User: The target is a DUF86 domain-containing protein from the Terrabacteria group: MTKIDDTTRLQHMLDYSRKACEFTQGKTQADLESNEVLTLAIVRLIEIVGEAAANVSPERREEFQDIPWSEIIGMRNRVVHAYFDVNFNIVWNTVTYNLPSLIAQLEASLE

The starting design is an 80-residue minibinder: MISEEALELMEQAREKAEEFLESDDLGEEEDLLEEMKRIVMEIMEEVDEEEYNEEEGDEIVVEALEILLELMEIFEERRQ

Predicted starting complex, target first:
Amino acid sequence: MTKIDDTTRLQHMLDYSRKACEFTQGKTQADLESNEVLTLAIVRLIEIVGEAAANVSPERREEFQDIPWSEIIGMRNRVVHAYFDVNFNIVWNTVTYNLPSLIAQLEASLE
Amino acid sequence: MISEEALELMEQAREKAEEFLESDDLGEEEDLLEEMKRIVMEIMEEVDEEEYNEEEGDEIVVEALEILLELMEIFEERRQ
């Protein structure tokens, strides 16, 4: 057990994933590519989710075997190729597919 | 606890957002957005230098970015 318990880390993963999807709702990948602030916000949210995931105990991760923990934990490194070079295809796939899938799995367990 | 600097910057960001919402001059709104972007970047830098209480830092950064995104959307609608 960490100082912040696993349920709190899971709730942060859920809340910030929801926020990222909310920021992109009704938008296109072109909107993302043309809006630096939106891109910055999404990348920061992806980092926050990955960091929360990295701190969930291995024992608690066993309850979510369908969550690709390595992939979630490493999301930031895949979306940022260099310190100023964002991979928009990966960011877009993350918010339109990976995060909604994560949200669904966390909602089923936390509610 | 996050630093007083980050909290002061966040208060400045909220003040700039209020100035933006009250303005009806596109040039003034554009200048306020640029200033807001600088303030948000300073918030992110300040929070990134903190090694304590990451949850409070995350909340402030996300709030600042959300406010800025909302203002940018309002500005784009006013330009059209």

Where do they meet?

Advisor: Mainly the binder's third helix lies against a helical face of the target. Hydrophobic target residues there include Phe23, Val37, Leu38, Leu40, Ala41, Leu45 and Ile48, alongside charged Arg9, Lys19, Lys27, Arg44 and Glu51. All structures and binding effects here come from prediction, not experiment.

Mutations are always in the binder, and their contact partners are in the target. Each round starts from the template, the best design so far, and its mutations are kept only if predicted binding improves.

User: The first round is M41L and L69Y. Met41 touches Leu40, and Leu69 sits against Phe23, Val37 and Leu38. Would binding be unaffected?

Advisor: No, it is predicted to drop. Leu41 still touches Leu40. Tyr69 keeps Phe23 and hydrogen-bonds to the Glu22 backbone, but leaves Val37 and Leu38, so its ring may fit that patch poorly.

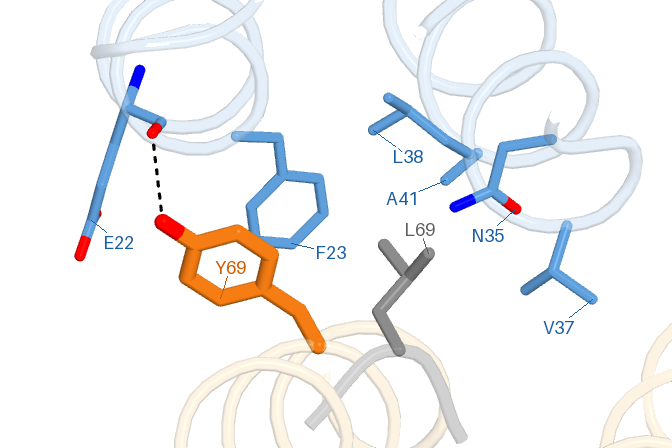
L69Y near target Phe23, Val37 and Leu38, with the old side chain gray, the new one orange and target residues blue. These views use one predicted model apiece and draw its polar contacts as dashes; the description keeps to bonds found in a majority of the models.

User: Leu65 rests on Leu40 and Ala41, and Met72 on Val37. Is binding diminished with L65Y and M72V?

Advisor: No, it is predicted to be undiminished. Tyr65 adds Arg44, while the shorter Val72 only grazes Asn35 and Val37. A gain and a loss may cancel.

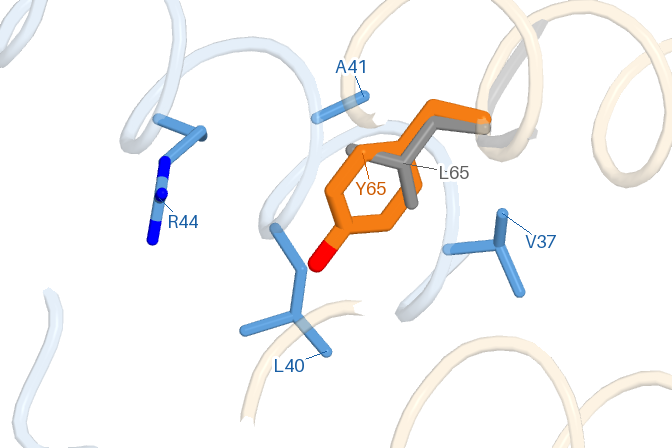
L65Y with target Leu40, Ala41 and Arg44.

User: Glu59 brushes Tyr16, and Leu68 touches Val37. Claim: the E59D, L68F variant and the template bind about equally. True or false?

Advisor: False; the variant is predicted to bind worse. Asp59 hydrogen-bonds to Tyr16 and Phe68 keeps Val37, but binder Met72 loses Val37, perhaps crowded out by the ring.

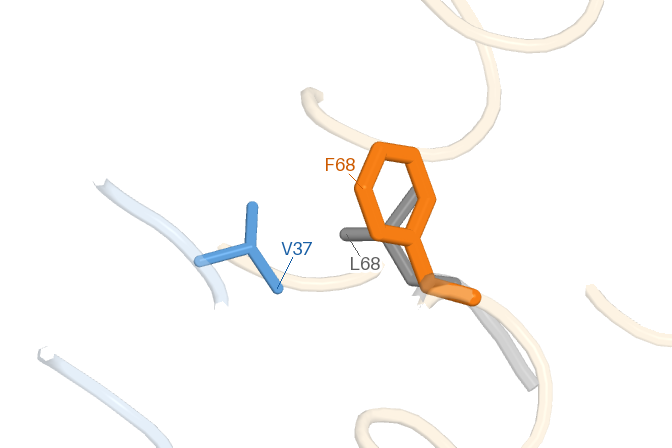
L68F beside target Val37.

User: Does the binder do better with E59D, L69N and M72F? That changes the light Tyr16 contact, the leucine on Phe23, Val37 and Leu38, and the methionine on Val37.

Advisor: No, worse in the prediction. Asp59 again bonds to Tyr16, and Phe72 meets Asn35 and Val37. Small, polar Asn69 hardly reaches the leucine's partners, a plausible cost.

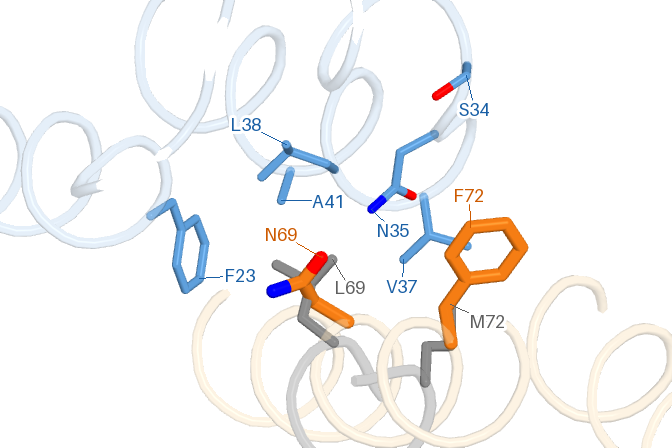
L69N and M72F with target Phe23, Asn35, Val37 and Leu38.

User: Asp48 forms a salt bridge with Arg44. Glu66 forms one with Lys19 and touches Phe23. Would D48T and E66K leave binding unchanged?

Advisor: No, predicted binding falls. Both bridges go, and Lys66 brings positive charge near Lys19. Binder Asp58 pairs with Arg44 instead, apparently without making up the loss.

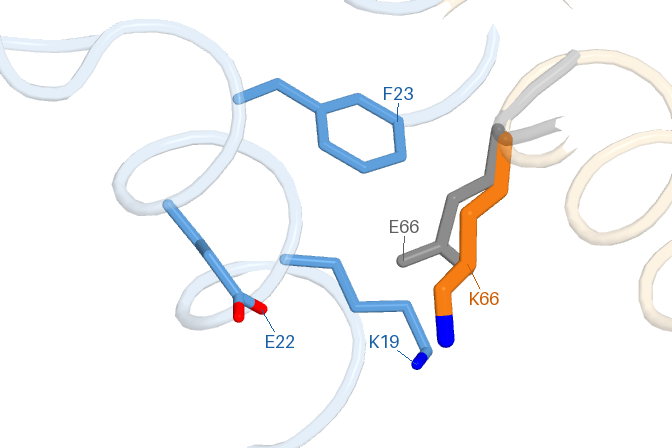
E66K with target Lys19, Glu22 and Phe23.

User: Is binding weakened by D48S, L65V and L68P? The originals contact Arg44, Leu40 with Ala41, and Val37, respectively.

Advisor: Yes, the predicted loss is large. Ser48 has no stable partner, and Val65 trades Leu40 for Phe23. Pro68 still touches Val37, but proline lacks a backbone amide hydrogen and may distort the helix.

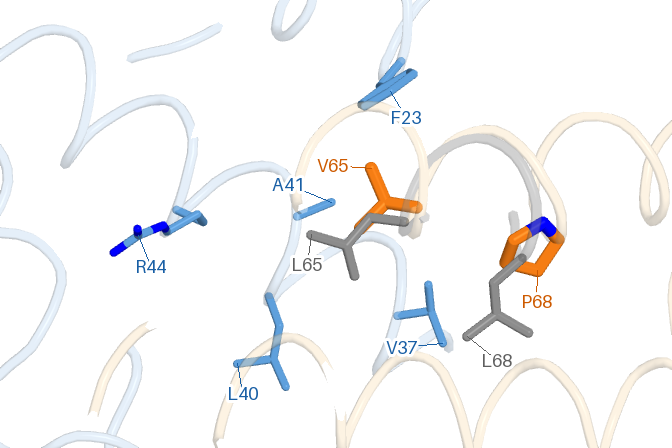
L65V and L68P with target Phe23, Val37, Leu40 and Ala41.

User: Glu54 sits near the like-charged Glu51, Glu55 touches His12, and Leu65 covers Leu40 and Ala41. True or false: with E54R, E55D and L65I, binding about equals the template's?

Advisor: True, as modelled. Arg54 pairs with Glu51, and Asp55 with Arg9 while keeping His12. Ile65 loses Leu40, possibly offsetting the new bridges.

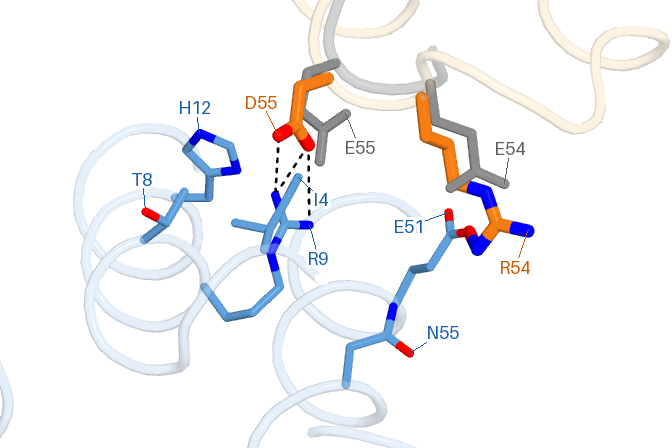
E55D and E54R with target Arg9, His12 and Glu51.

User: Is binding better with D48Y, E55A and E59I, replacing the acids that bridge Arg44, touch His12 and brush Tyr16?

Advisor: No, it is predicted to be far worse. The new side chains make only glancing contacts. Losing the Arg44 bridge and negative charge near Arg9 probably contributes.

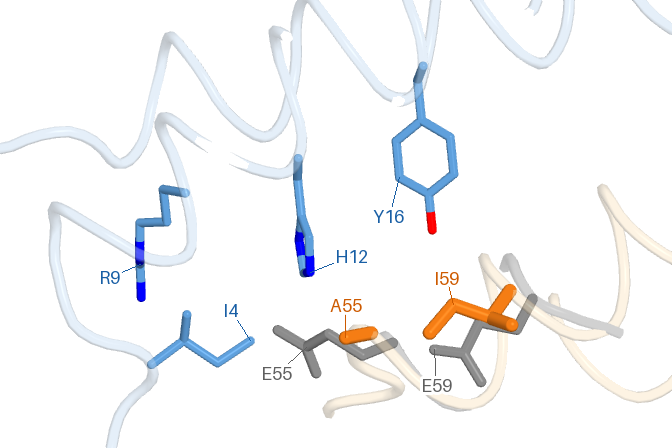
E55A and E59I with target Arg9, His12 and Tyr16.

User: Glu66 meets Lys19 and Phe23, and Glu73 bridges to Lys27. Is it true that E66D and E73K would leave binding unaffected?

Advisor: No, it is expected to drop. Asp66 keeps the bridge but seems too short for Phe23. Lys73 has no lasting contact and may be repelled by Lys27.

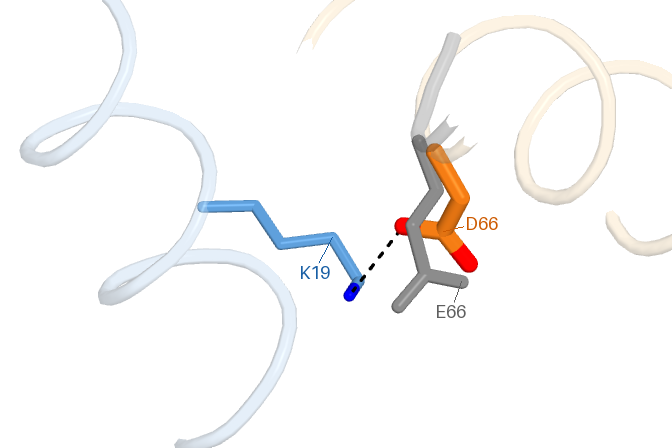
E66D with target Lys19, the old binder laid onto the new pose.

User: Val62 touches Tyr16 and Leu45, Leu69 its hydrophobic trio, and Glu73 Lys27. Do V62I, L69Q and E73D diminish binding?

Advisor: Yes, in the prediction. Ile62 leaves Tyr16 but adds Lys19, Arg44 and Ile48, and Asp73 keeps the bridge. Gln69 retains Phe23 and hydrogen-bonds to Asn35 and the Leu38 backbone, but loses Val37. As with tyrosine, hydrogen bonds seem a poor substitute for leucine's fit.

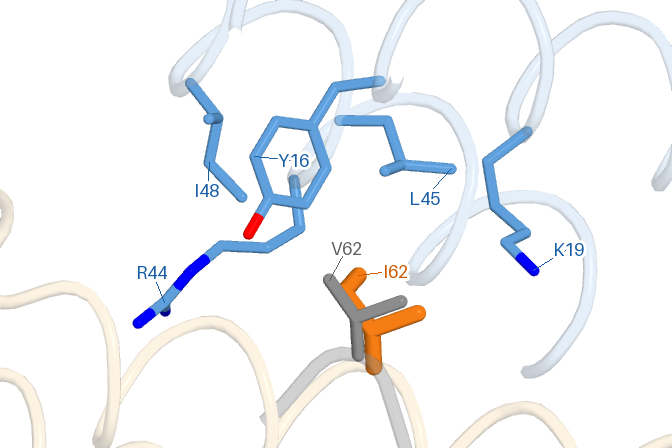
V62I with target Tyr16, Lys19, Arg44, Leu45 and Ile48.

User: Asp58 touches Ile48, Val62 touches Tyr16 and Leu45, and Glu66 meets Lys19 and Phe23. Claim: D58S, V62M and E66L bind about as well as the template. True?

Advisor: False; predicted binding is much worse. Ser58 keeps Ile48, while Met62 shifts from Tyr16 toward Arg44 and Ile48. Leu66 keeps Phe23 but cannot pair with Lys19, a likely part of the loss.

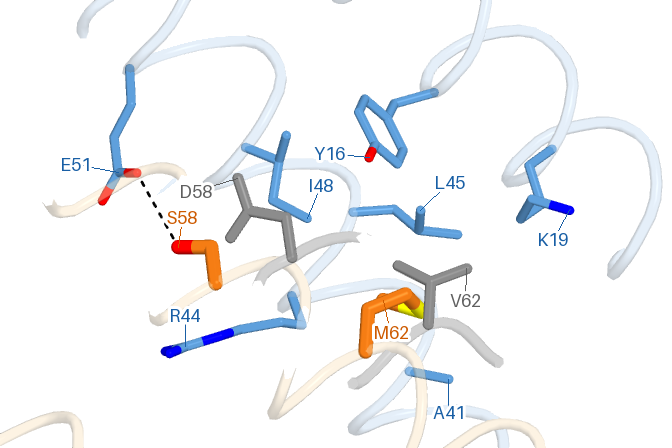
V62M and D58S with target Tyr16, Arg44, Leu45 and Ile48.

User: Do D58N, at the Ile48 contact, and L65Y, at the Leu40 and Ala41 contact, improve binding?

Advisor: Yes, predicted binding improves, and this becomes the template. Asn58 keeps Ile48, Tyr65 adds Arg44, and binder Val62 gains Lys19. The ring may cover more surface, and neutral asparagine may suit hydrophobic Ile48, but neither mutation is tried alone.

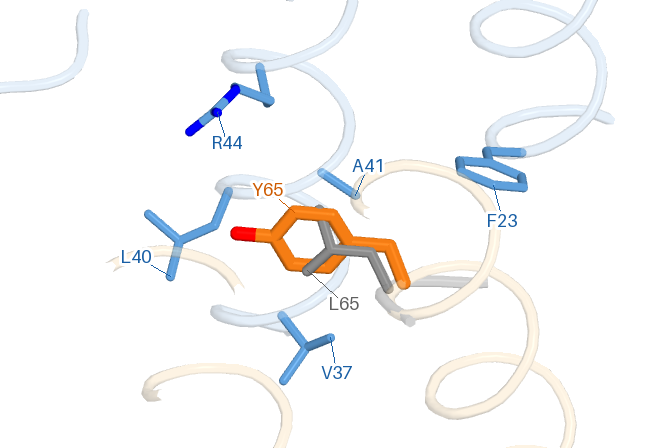
L65Y with target Val37, Leu40, Ala41 and Arg44.

User: In this template, Glu66 meets Lys19 and Phe23 near like-charged Glu22, and Leu68 touches Val37. Would E66W and L68D leave binding as it is?

Advisor: No, predicted binding falls sharply. The variant cannot be placed reliably, so its contacts are unknown. Removing the Lys19 bridge and putting a charge against Val37 could both hurt.

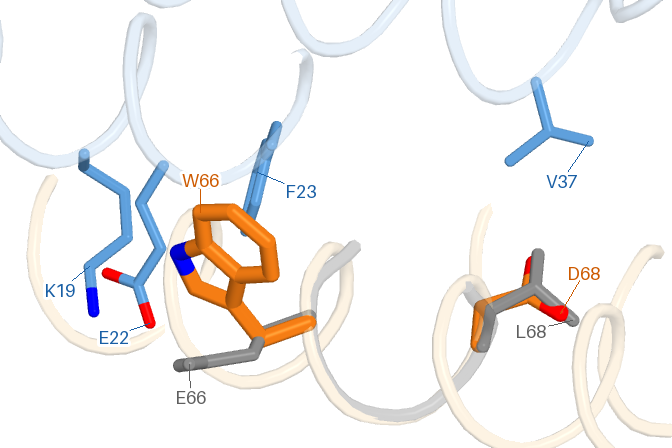
E66W and L68D near target Lys19, Phe23 and Val37, with the variant laid onto the earlier design's pose.

User: Ala13 and Glu70 have no stable partners, and Glu55 touches His12. Is binding diminished with A13F, E55D and E70K?

Advisor: No, it is predicted to be enhanced, and all three enter the template. Asp55 keeps His12 and bridges to Arg9, while target Arg44 gains binder Met44 and loses Tyr65. The bridge may help, though it brought no net gain alongside E54R and L65I. Phe13 and Lys70 make no steady contact, so any role of theirs is unexplained.

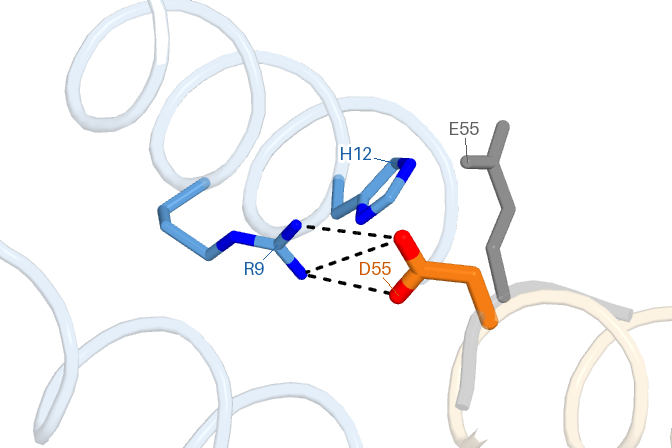
E55D with target Arg9 and His12.

User: Glu29 has no stable partner, Glu59 brushes Tyr16, and Glu73 bridges to Lys27. True or false: E29M, E59A and E73S roughly match the template?

Advisor: True, by prediction. Met29 stays off the target, Ala59 still grazes Tyr16, and Ser73 loses the bridge, suggesting that this pairing is dispensable.

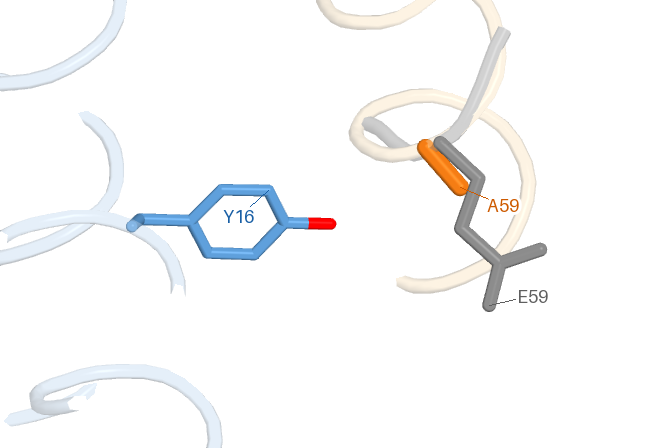
E59A beside target Tyr16.

User: Tyr65 covers Val37, Leu40 and Ala41, Glu66 meets Lys19 and Phe23, and Leu68 touches Val37. Is binding better with Y65I, E66Q and L68T?

Advisor: No, far worse in the prediction. Ile65 keeps only Ala41, Gln66 only Phe23, and Thr68 stays on Val37. Thinner packing and the missing Lys19 bridge probably add up.

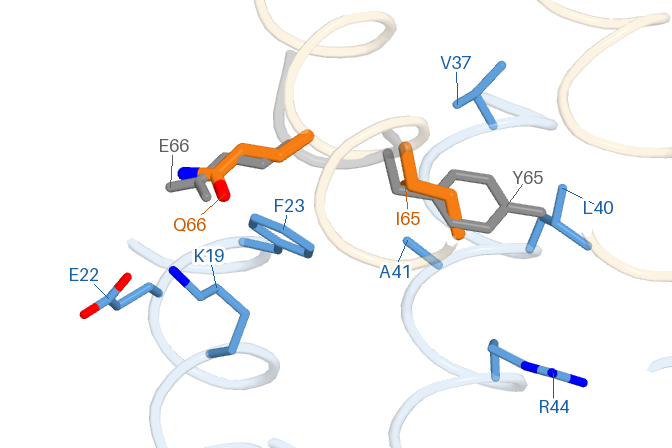
Y65I and E66Q with target Lys19, Phe23, Val37, Leu40 and Ala41.

User: Which design is best overall?

Advisor: The one carrying A13F, E55D, D58N, L65Y and E70K, predicted to bind better than the start and with a confidently modelled interface: MISEEALELMEQFREKAEEFLESDDLGEEEDLLEEMKRIVMEIMEEVDEEEYNEDEGNEIVVEAYEILLKLMEIFEERRQ

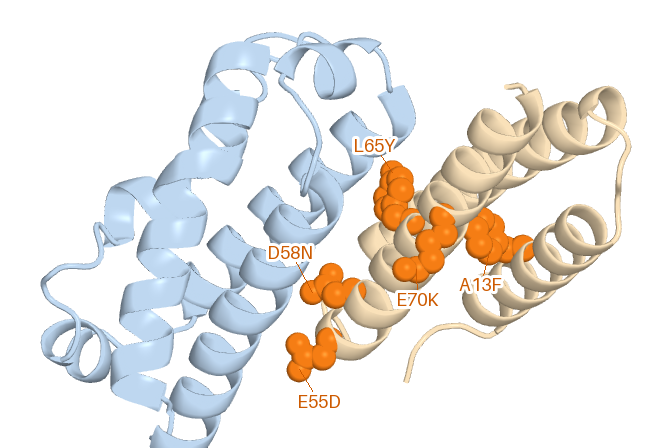
The final complex, with the target pale blue, the binder pale orange and side chains that differ from the start as orange spheres.

User: What does this target want from a binder?

Advisor: Mutations come in groups, so each preference is an inference. The predictions favor a hydrophobic stripe on the binder's third helix: Val62 against target Tyr16 and Leu45, Tyr65 over Val37, Leu40 and Ala41, Leu68 and Met72 on Val37, and Leu69 among Phe23, Val37 and Leu38.

Around it, they favor binder Asp48 for target Arg44, Asp55 for Arg9, neutral Asn58 by Ile48, and Glu66, which both pairs with Lys19 and reaches Phe23. Binder positions 29, 59 and 73 look more tolerant.

They argue against replacing Asp48 or Glu66, putting polar or aromatic residues at 69, enlarging Val62, placing lysine opposite target lysines, and introducing proline or a charge at 68.